# Editing an antibody Fv against a PPC domain protein

The binder covers a charged helical face and neighbouring loops and strands of a PPC domain-containing protein from Desulfovibrionaceae. All structures and binding effects here are computed and would need experiments to confirm them.

Target: MIVSEGRLGRVFVLRLGDGDRLPDAIEDFARTRGVEAALVAALGGLENGRLVTGPEDGRTMPPTAMLTAIDAVHEAAAVGTLFPGPDGTPRLHMHAALGRKGETKTGCVRPGLDVWKIFEVVVIEITGTDLARAKDPETGFELLGRKHG

Starting Fv: VH: DVQLQESGPSLVKPSQTLSLTCSVTGDLDLVQGLSWIRKFPGNRLEYMGYVFDAERLKYNPSLKSRISITRDTSKNQYYLDLNSVTTEDTATYYCANVLLDYWGQGTLVTVSA VL: DIVLTQSPATLSVTPGNSVSLSCRASQSVSNYLHWYQQKSHESPRLLIKYASYRLSGIPSRFRGRGRGTRFRLSINSVETEDFGMYFCQQFGYFPLTFGGGTKLEIK

In silico complex, binder last:
């Protein structure tokens, strides 16, 4: 278990619309406002993109991601975290549940997932932590760890 | 919309400090932090660093001991100081927002004796 | 630092023809790559962000693609206003770095 105690910083409420893409729009916002770390909660409409819906085989390292296409409008609820990547810029790690016709696809948001009409985002800044994401050699994932250890 | 404008001397002597100002007008929400970039003769671009405030700033390691980027929020101005310049610091200097989608016009600074 | 190698250094083209510019990163930058245009005596102009997202107001003849270490900027049916320098720029690692540029010139 890795623990870093921080404090609440600023709170931002964003309304994303047509033409905005995930995770880019949220990462751009964070960079524009100097937000290094945050909790992100969001809901709205999403379409056109891909989710990682798990590894193909949990025994293979590094695992091969299963990509599920999102090719129609879905009702979405999402939660994510922002933390500095290897370069010190904020990287969004977000999981979303996308509902359509009584079924739900749940997975990790990949670049190019489009906002449909409206996507409401709350960004709660975290200050005073010493955490960042670094590539893990075994899994190939960018895992949350201490900046210097 | 937002406008960024560099100002400062066009000629600086070796070993002196190069000091430039970036003035920001228009929609200030588009420029919360600021970057400096320079373009050498021969079209090579170098990112110099950024500032939001005294606690949120980062400099290119190649310039770390020589560079200072600061902000005066009451004047909507940002400053670049580059110490101990040589002729190799001759370049066009740009300020830009952190996303690098709004750029100033650039100012040529020549370092020569 | 991440080295971005652009090729070719110069590309001569007759207006109306199509071109493709290459940018190669020394290690993966995922999709954290931008494309800029810079005309003589002007500041850089952002064309494409996140490798493939064309900014509002940029003509549709510009198209970016790629991820990881290999990126391309395509210009279909080059117009006379397109001549100038093109730079790729990565923001996946600090310091941010730029490619050496491709000069697009009239044949």
């Amino acid at each position: 278990m890795i623990v870093s105690e921080g404090r609440l910083g600023r709170v931002f409420v964003l309304r994303l619309g047509d033409g905005d893409r995930l995770p880019d729009a949220i990462e751009d916002f964070a960079r524009t406002r100097g937000v290094e770390a945050a909790l992100v909660a969001a809901l709205g409409g999403l379409e056109n993109g891909r989710l990682v819906t798990g590894p193909e085989d949990g025994r293979t390292m590094p695992p091969t991601a299963m990509l599920t296409a999102i090719d129609a409008v879905h009702e979405a609820a999402a939660v994510g975290t922002l933390f500095p990547g290897p370069d010190g810029t904020p990287r969004l790690h977000m999981h979303a549940a996308l509902g359509r016709k009584g079924e739900t696809k749940t997975g990790c948001v990949r670049p190019g997932l489009d906002v449909w009409k409206i996507f409401e985002v709350v960004v709660i800044e975290i200050t005073g932590t010493d955490l960042a994401r670094a590539k893990d050699p075994e899994t190939g994932f960018e895992l949350l760890g201490r900046k210097h250890g | 919309d937002v406008q960024l404008q560099e100002s400062g001397p066009s000629l600086v002597k070796p070993s002196q400090t190069l000091s430039l100002t970036c003035s920001v007008t228009g929609d200030l929400d588009l420029v919360q932090g600021l970057s400096w970039i320079r373009k050498f003769p021969g079209n090579r671009l170098e990112y110099m660093g950024y500032v939001f405030d005294a606690e949120r700033l980062k400099y290119n390691p190649s310039l770390k001991s020589r560079i200072s980027i600061t902000r005066d929020t009451s004047k909507n101005q940002y400053y670049l100081d580059l110490n101990s310049v040589t002729t190799e610091d001759t370049a066009t200097y740009y300020c830009a927002n952190v996303l690098l989608d709004y750029w100033g016009q650039g100012t040529l600074v020549t370092v020569s004796a | 630092d991440i080295v971005l190698t652009q090729s070719p250094a110069t590309l001569s083209v007759t207006p109306g023809n199509s071109v493709s510019l290459s940018c190669r990163a020394s290690q993966s930058v995922s999709n954290y790559l931008h494309w800029y245009q810079q005309k003589s005596h002007e500041s850089p102009r952002l064309l494409i962000k996140y490798a493939s997202y064309r900014l509002s107001g940029i003509p549709s003849r510009f198209r970016g693609r790629g991820r990881g270490t290999r990126f391309r900027l395509s210009i279909n049916s080059v117009e006379t206003e397109d001549f100038g320098m093109y730079f790729c720029q990565q923001f996946g690692y600090f310091p941010l770095t730029f490619g050496g540029g491709t000069k697009l010139e009239i044949k």

Binder residues carry HC (heavy chain) or LC (light chain), numbered sequentially along each chain; unprefixed residues are the target's. Each design is compared with the parent sequence, the best so far.

## HC K58R, LC G92Y

HC K58 hydrogen-bonds to the D87 backbone, and LC G92 uses its backbone to bond with R91. For this variant, binding probably improves, and it becomes the parent sequence. Both bonds survive. LC Y92 also packs against P86, R91 and E142, hydrogen-bonds to E142 and makes a backbone-to-backbone bond with D87. Filling space that glycine leaves empty is the likely gain, though neither edit is tested alone.

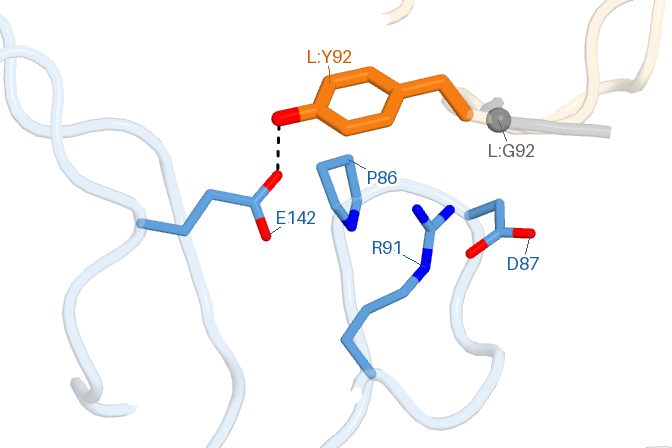
LC G92Y with P86, D87, R91 and E142; old side chains are gray, new ones orange and target residues blue. Each close-up shows one of several predicted models, with close polar atoms joined by dashes; the text follows the consensus of the predictions, so the two can differ.

## HC F52S, R58I, L99F; LC F91Y

HC F52 starts out against T32, R33 and G34, HC R58 bonds to D87, HC L99 lies on D28 and R31, and LC F91 meets R31. My guess is that these edits weaken binding severely. No reliable complex emerges; larger side chains may crowd R31.

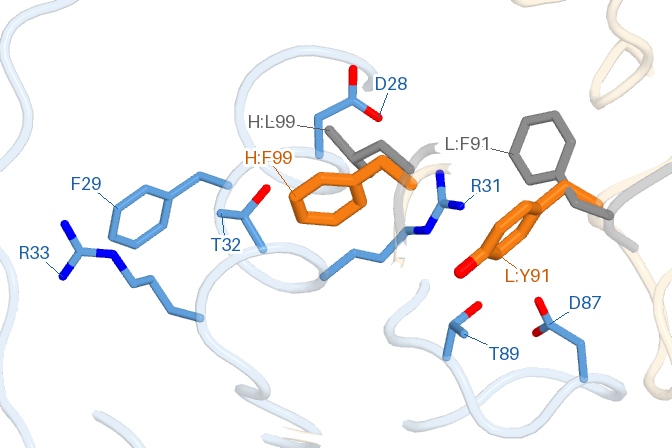
HC L99F and LC F91Y near D28 and R31, overlaid on the parent's pose.

## HC V98Y; LC F91E, Y93M

The HC V98 backbone bonds to R31, LC F91 rests against R31, and LC Y93 covers P86. We'd expect binding to be much weaker than the parent's. The pose is uncertain. Glutamate could pair with arginine, but perhaps the ring's packing matters more.

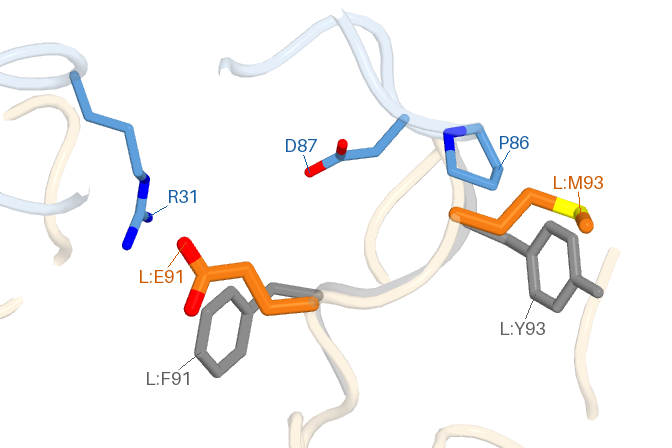
LC F91E and Y93M near R31 and P86, overlaid on the parent's pose.

## LC N31F, Y92W

LC N31 grazes P111, while LC Y92 spans P86, D87, R91 and E142. With these edits, the target is predicted to be engaged far worse, with no dependable pose. Tryptophan is bulkier and lacks tyrosine's hydroxyl, so it may fit poorly.

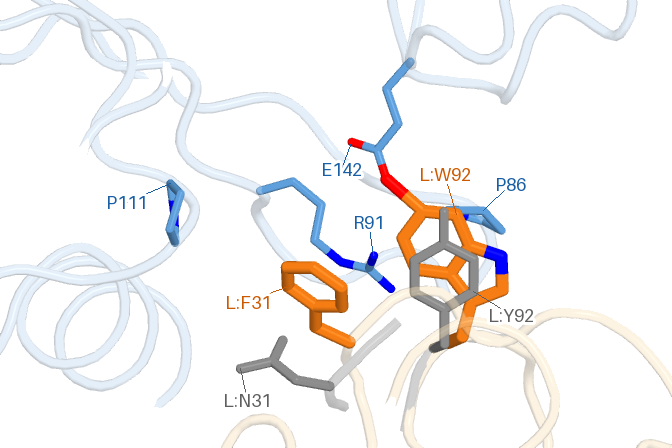
LC Y92W and N31F with P86, R91, P111 and E142.

## HC L99W; LC K49R, Y93V, F94Y

HC L99 touches D28 and R31, LC K49 forms a salt bridge with D28, and LC Y93 and LC F94 cover P86 and D87. Binding probably deteriorates sharply. The model cannot place this variant confidently; a ring at HC 99 may again be too large.

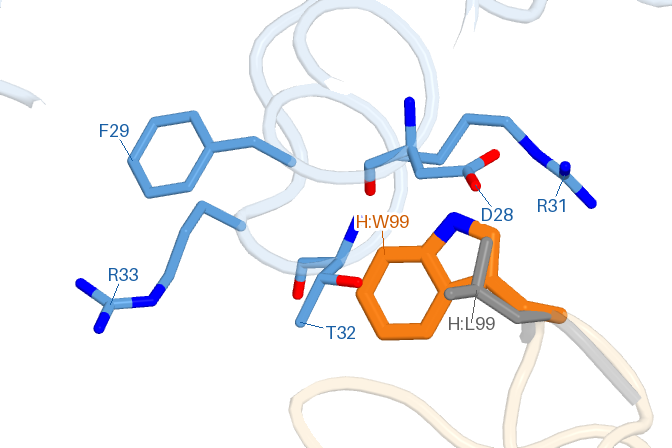
HC L99W near D28 and R31, overlaid on the parent's pose.

## HC G33L, R58K, V98I

HC G33 brushes T32, HC R58 bonds to D87, and the HC V98 backbone bonds to R31. My guess is that this combination strengthens binding, so it carries forward. HC L33 lightly touches R31 through G34, HC I98 packs against R31, and HC K58 keeps the D87 bond. LC Y50 regains a bond to R31, while HC F52 leaves G34. The added aliphatic bulk plausibly fits the helix end better.

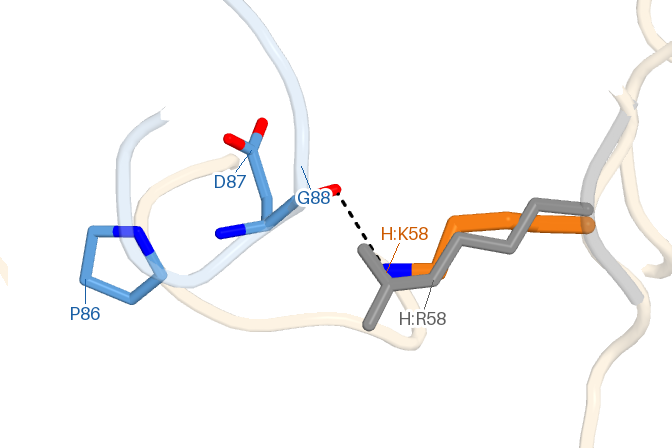
HC R58K with P86, D87 and G88.

## HC F52Y, K58R; LC Y53T

HC F52 now lacks a steady contact, HC K58 bonds to D87, and LC Y53 meets R21 and the G19 backbone. We'd expect binding on par with the parent sequence, which stays. HC Y52 skims R10, HC R58 holds D87, and LC T53 trades the G19 bond for one to R21, apparently an even exchange.

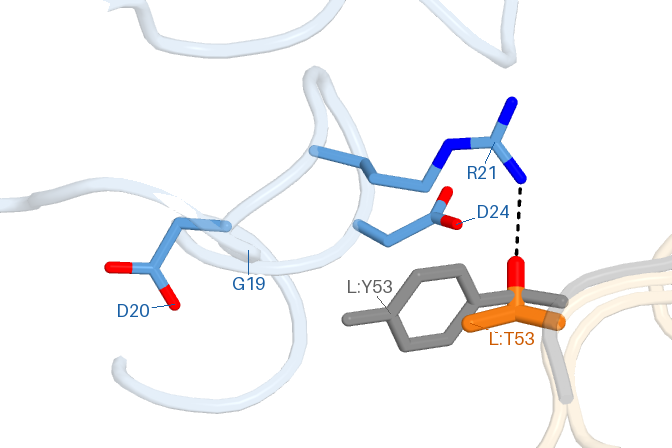
LC Y53T with G19, R21 and D24.

## HC D29Y; LC Y53R, Y92H, F94I

HC D29 touches R33, LC Y53 meets G19 and R21, LC Y92 spans P86, D87, R91 and E142, and LC F94 covers D87. With these edits, the modelled target is engaged much worse. LC H92 holds only R91, HC K58 loses D87, and LC R53 puts positive charge beside R21. Loosening the P86–D87 loop seems the likeliest cost.

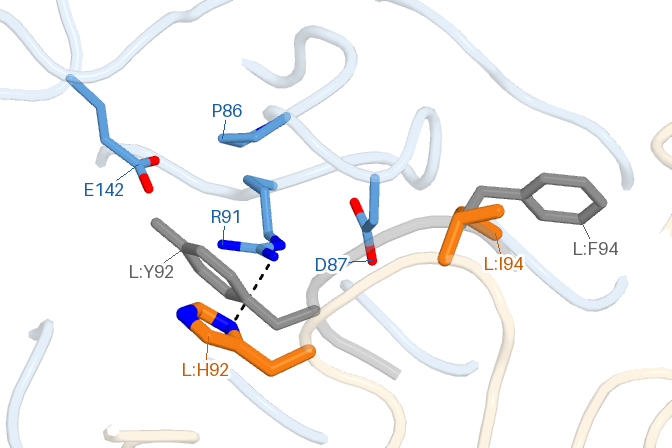
LC Y92H and F94I with P86, D87, R91 and E142.

## LC Y32T, F91Y

LC Y32 hydrogen-bonds to E27 and leans on R91; LC F91 touches R31 and R91. For this variant, binding probably drops steeply. LC Y91 still meets R31, but LC T32 seems too short to reach anything. The unedited LC Y92 loses P86, D87 and E142, suggesting that these rings support one another.

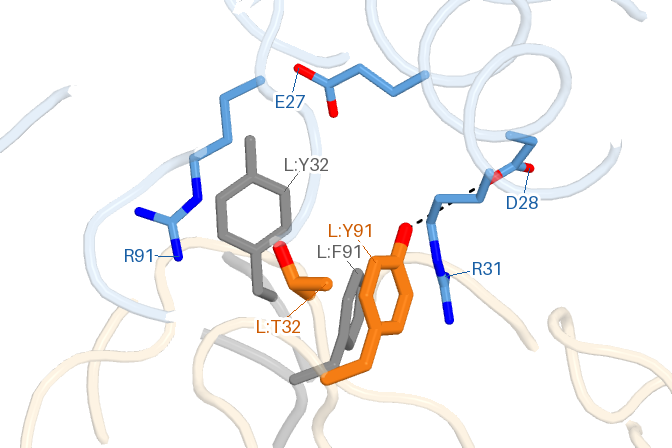
LC F91Y and Y32T with E27, R31 and R91.

## HC R56N, K58Y; LC Y32Q, Y50N

HC R56 meets G34 and E36, HC K58 bonds to D87, LC Y32 to E27, and LC Y50 to D28 and R31. My guess is that these edits greatly weaken binding. No convincing pose results. Amides can hydrogen-bond, but probably cannot replace tyrosine's broad packing.

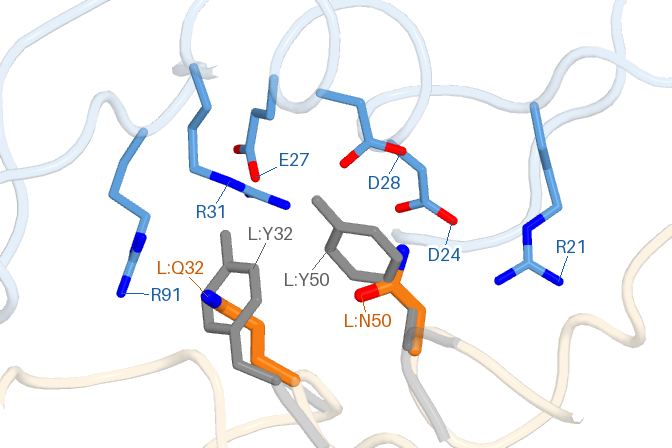
LC Y32Q and Y50N near E27, D28 and R31, overlaid on the parent's pose.

## HC L99F; LC Y53G, Y92R

HC L99 sits on D28 and R31, LC Y53 on R21, and LC Y92 on P86, R91 and E142. We'd expect far weaker binding than the parent's. The placement is unresolved. Glycine removes packing, and LC R92 might repel R91.

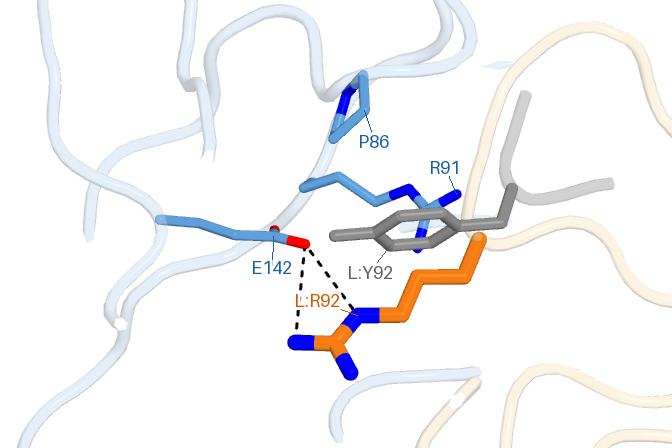
LC Y92R with P86, R91 and E142.

## HC R56Q, I98K; LC F91M, Y93R

HC R56 touches G34 and E36, HC I98 and LC F91 flank R31, and LC Y93 covers P86. With these in place, predicted engagement is far poorer, without a trustworthy pose. Lysine beside R31 is one suspect among four edits.

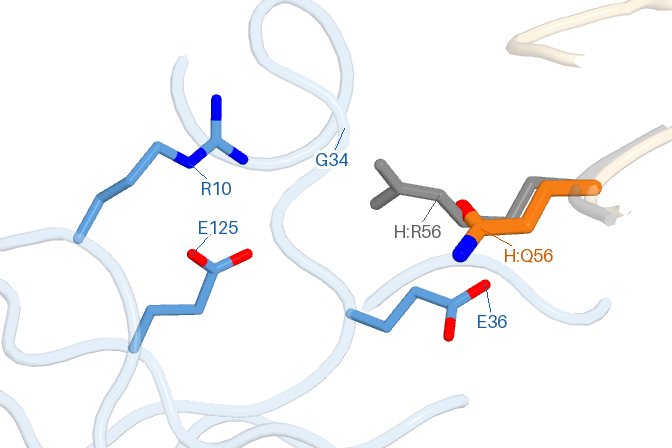
HC R56Q near R10, G34 and E36, overlaid on the parent's pose.

## HC I98D; LC Y50Q, Y92F

HC I98 packs against R31, LC Y50 grips D24, D28 and R31, and LC Y92 bonds to E142. Binding probably deteriorates badly, and the pose is undetermined. Phenylalanine cannot make the E142 bond, though lost packing around R31 could matter as much.

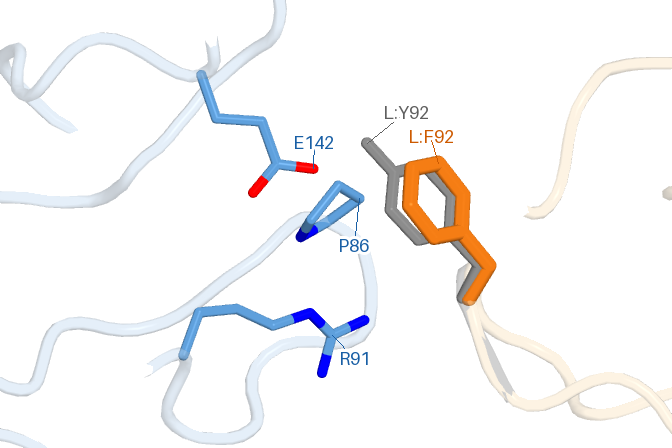
LC Y92F near P86, R91 and E142, overlaid on the parent's pose.

## HC L33G; LC Y53R, Y92G

HC L33 skims the helix end, LC Y53 meets G19 and R21, and LC Y92 spans P86, D87, R91 and E142. My guess is that these edits weaken binding. LC R53 keeps its contacts and HC F52 returns to the helix end, but LC G92 retains only the R91 backbone bond, which likely explains much of the loss.

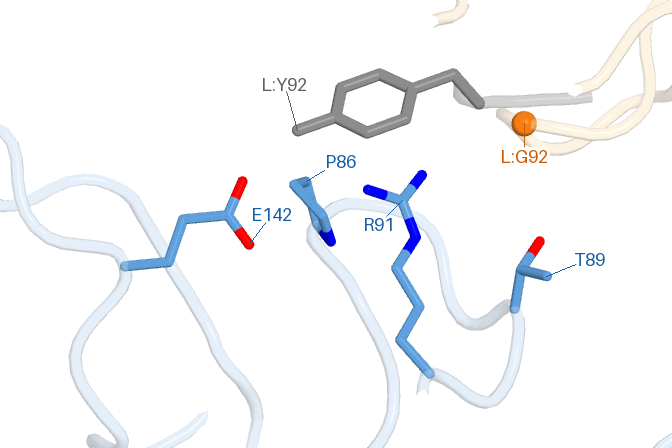
LC Y92G with P86, R91 and E142.

## LC Y53T, Y92S

LC Y53 contacts G19 and R21, and LC Y92 reaches P86, D87, R91 and E142. We'd expect weaker binding than the parent's. LC T53 only grazes R21 and D24, and LC S92 keeps just the R91 bond. Since LC Y53T appears earlier in a neutral design, the short serine is the likelier cause.

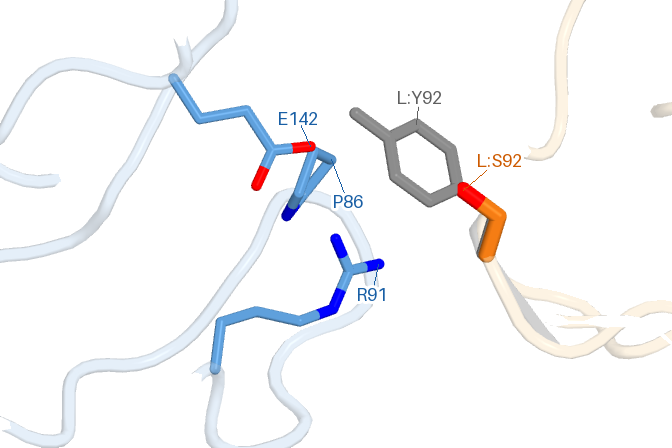
LC Y92S with P86, R91 and E142.

## HC R56Y; LC S52Y, Y53W, F94K

HC R56 meets G34 and E36, LC S52 brushes R21, LC Y53 packs against it, and LC F94 covers D87. With these edits, the target is likely engaged far worse. No pose is credible, so crowding near R21 is only a possibility.

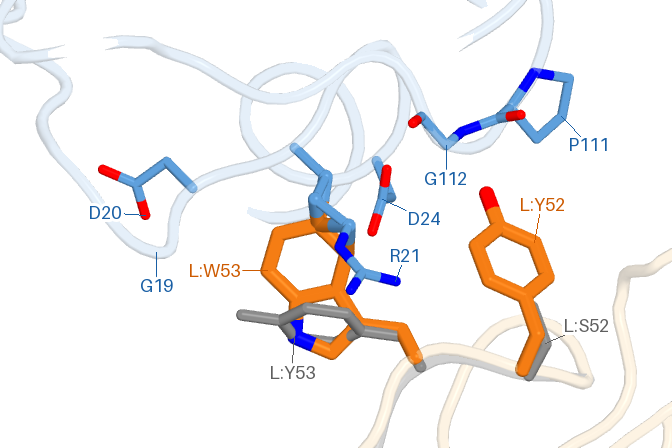
LC Y53W and S52Y with G19, R21 and P111.

## HC L34V, K58R; LC S30D, L96R

HC L34 and LC S30 make no lasting contact, HC K58 bonds to D87, and LC L96 grazes D87. For this variant, binding probably improves, and the edits are kept. HC R58 adds packing against G88, HC V34 and LC D30 make no steady contact, and LC R96 sits near the like-charged R31. These contacts don't readily explain the gain.

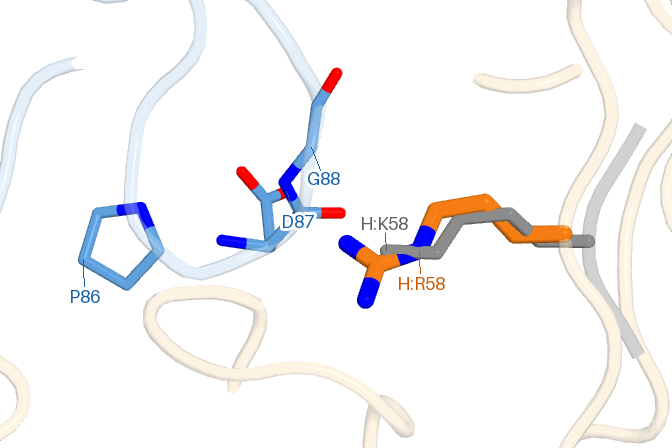
HC K58R with P86, D87 and G88.

## What this target wants

That last design is the best overall, with a confidently modelled interface and predicted binding far better than the start's. It carries HC G33L, L34V, K58R and V98I, plus LC S30D, G92Y and L96R.

Final Fv: VH: DVQLQESGPSLVKPSQTLSLTCSVTGDLDLVQLVSWIRKFPGNRLEYMGYVFDAERLRYNPSLKSRISITRDTSKNQYYLDLNSVTTEDTATYYCANILLDYWGQGTLVTVSA VL: DIVLTQSPATLSVTPGNSVSLSCRASQSVDNYLHWYQQKSHESPRLLIKYASYRLSGIPSRFRGRGRGTRFRLSINSVETEDFGMYFCQQFYYFPRTFGGGTKLEIK

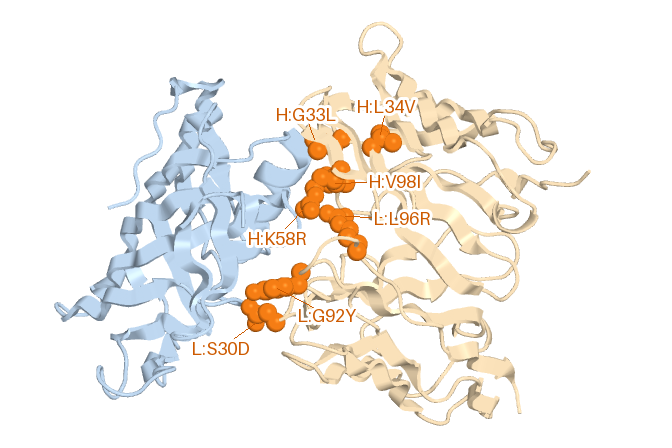
The final complex, with the target pale blue, the binder pale orange and side chains changed from the start as orange spheres.

Edits always come in groups, so single-position advice is inferred. On the helix, the predictions favor tyrosines at LC 32 and LC 50 to pack and hydrogen-bond around E27, D28 and R31, with LC K49 pairing with D28. They favor nonpolar packing against R31 from HC I98, HC L99 and LC F91, and HC L33 and HC R56 near G34.

Around P86 and D87, they favor LC Y92, which also reaches R91 and E142, backed by rings at LC 93 and LC 94 and lysine or arginine at HC 58. They disfavor replacing those three tyrosines at LC 32, 50 and 92, putting rings at HC 99, or putting charge at HC 98.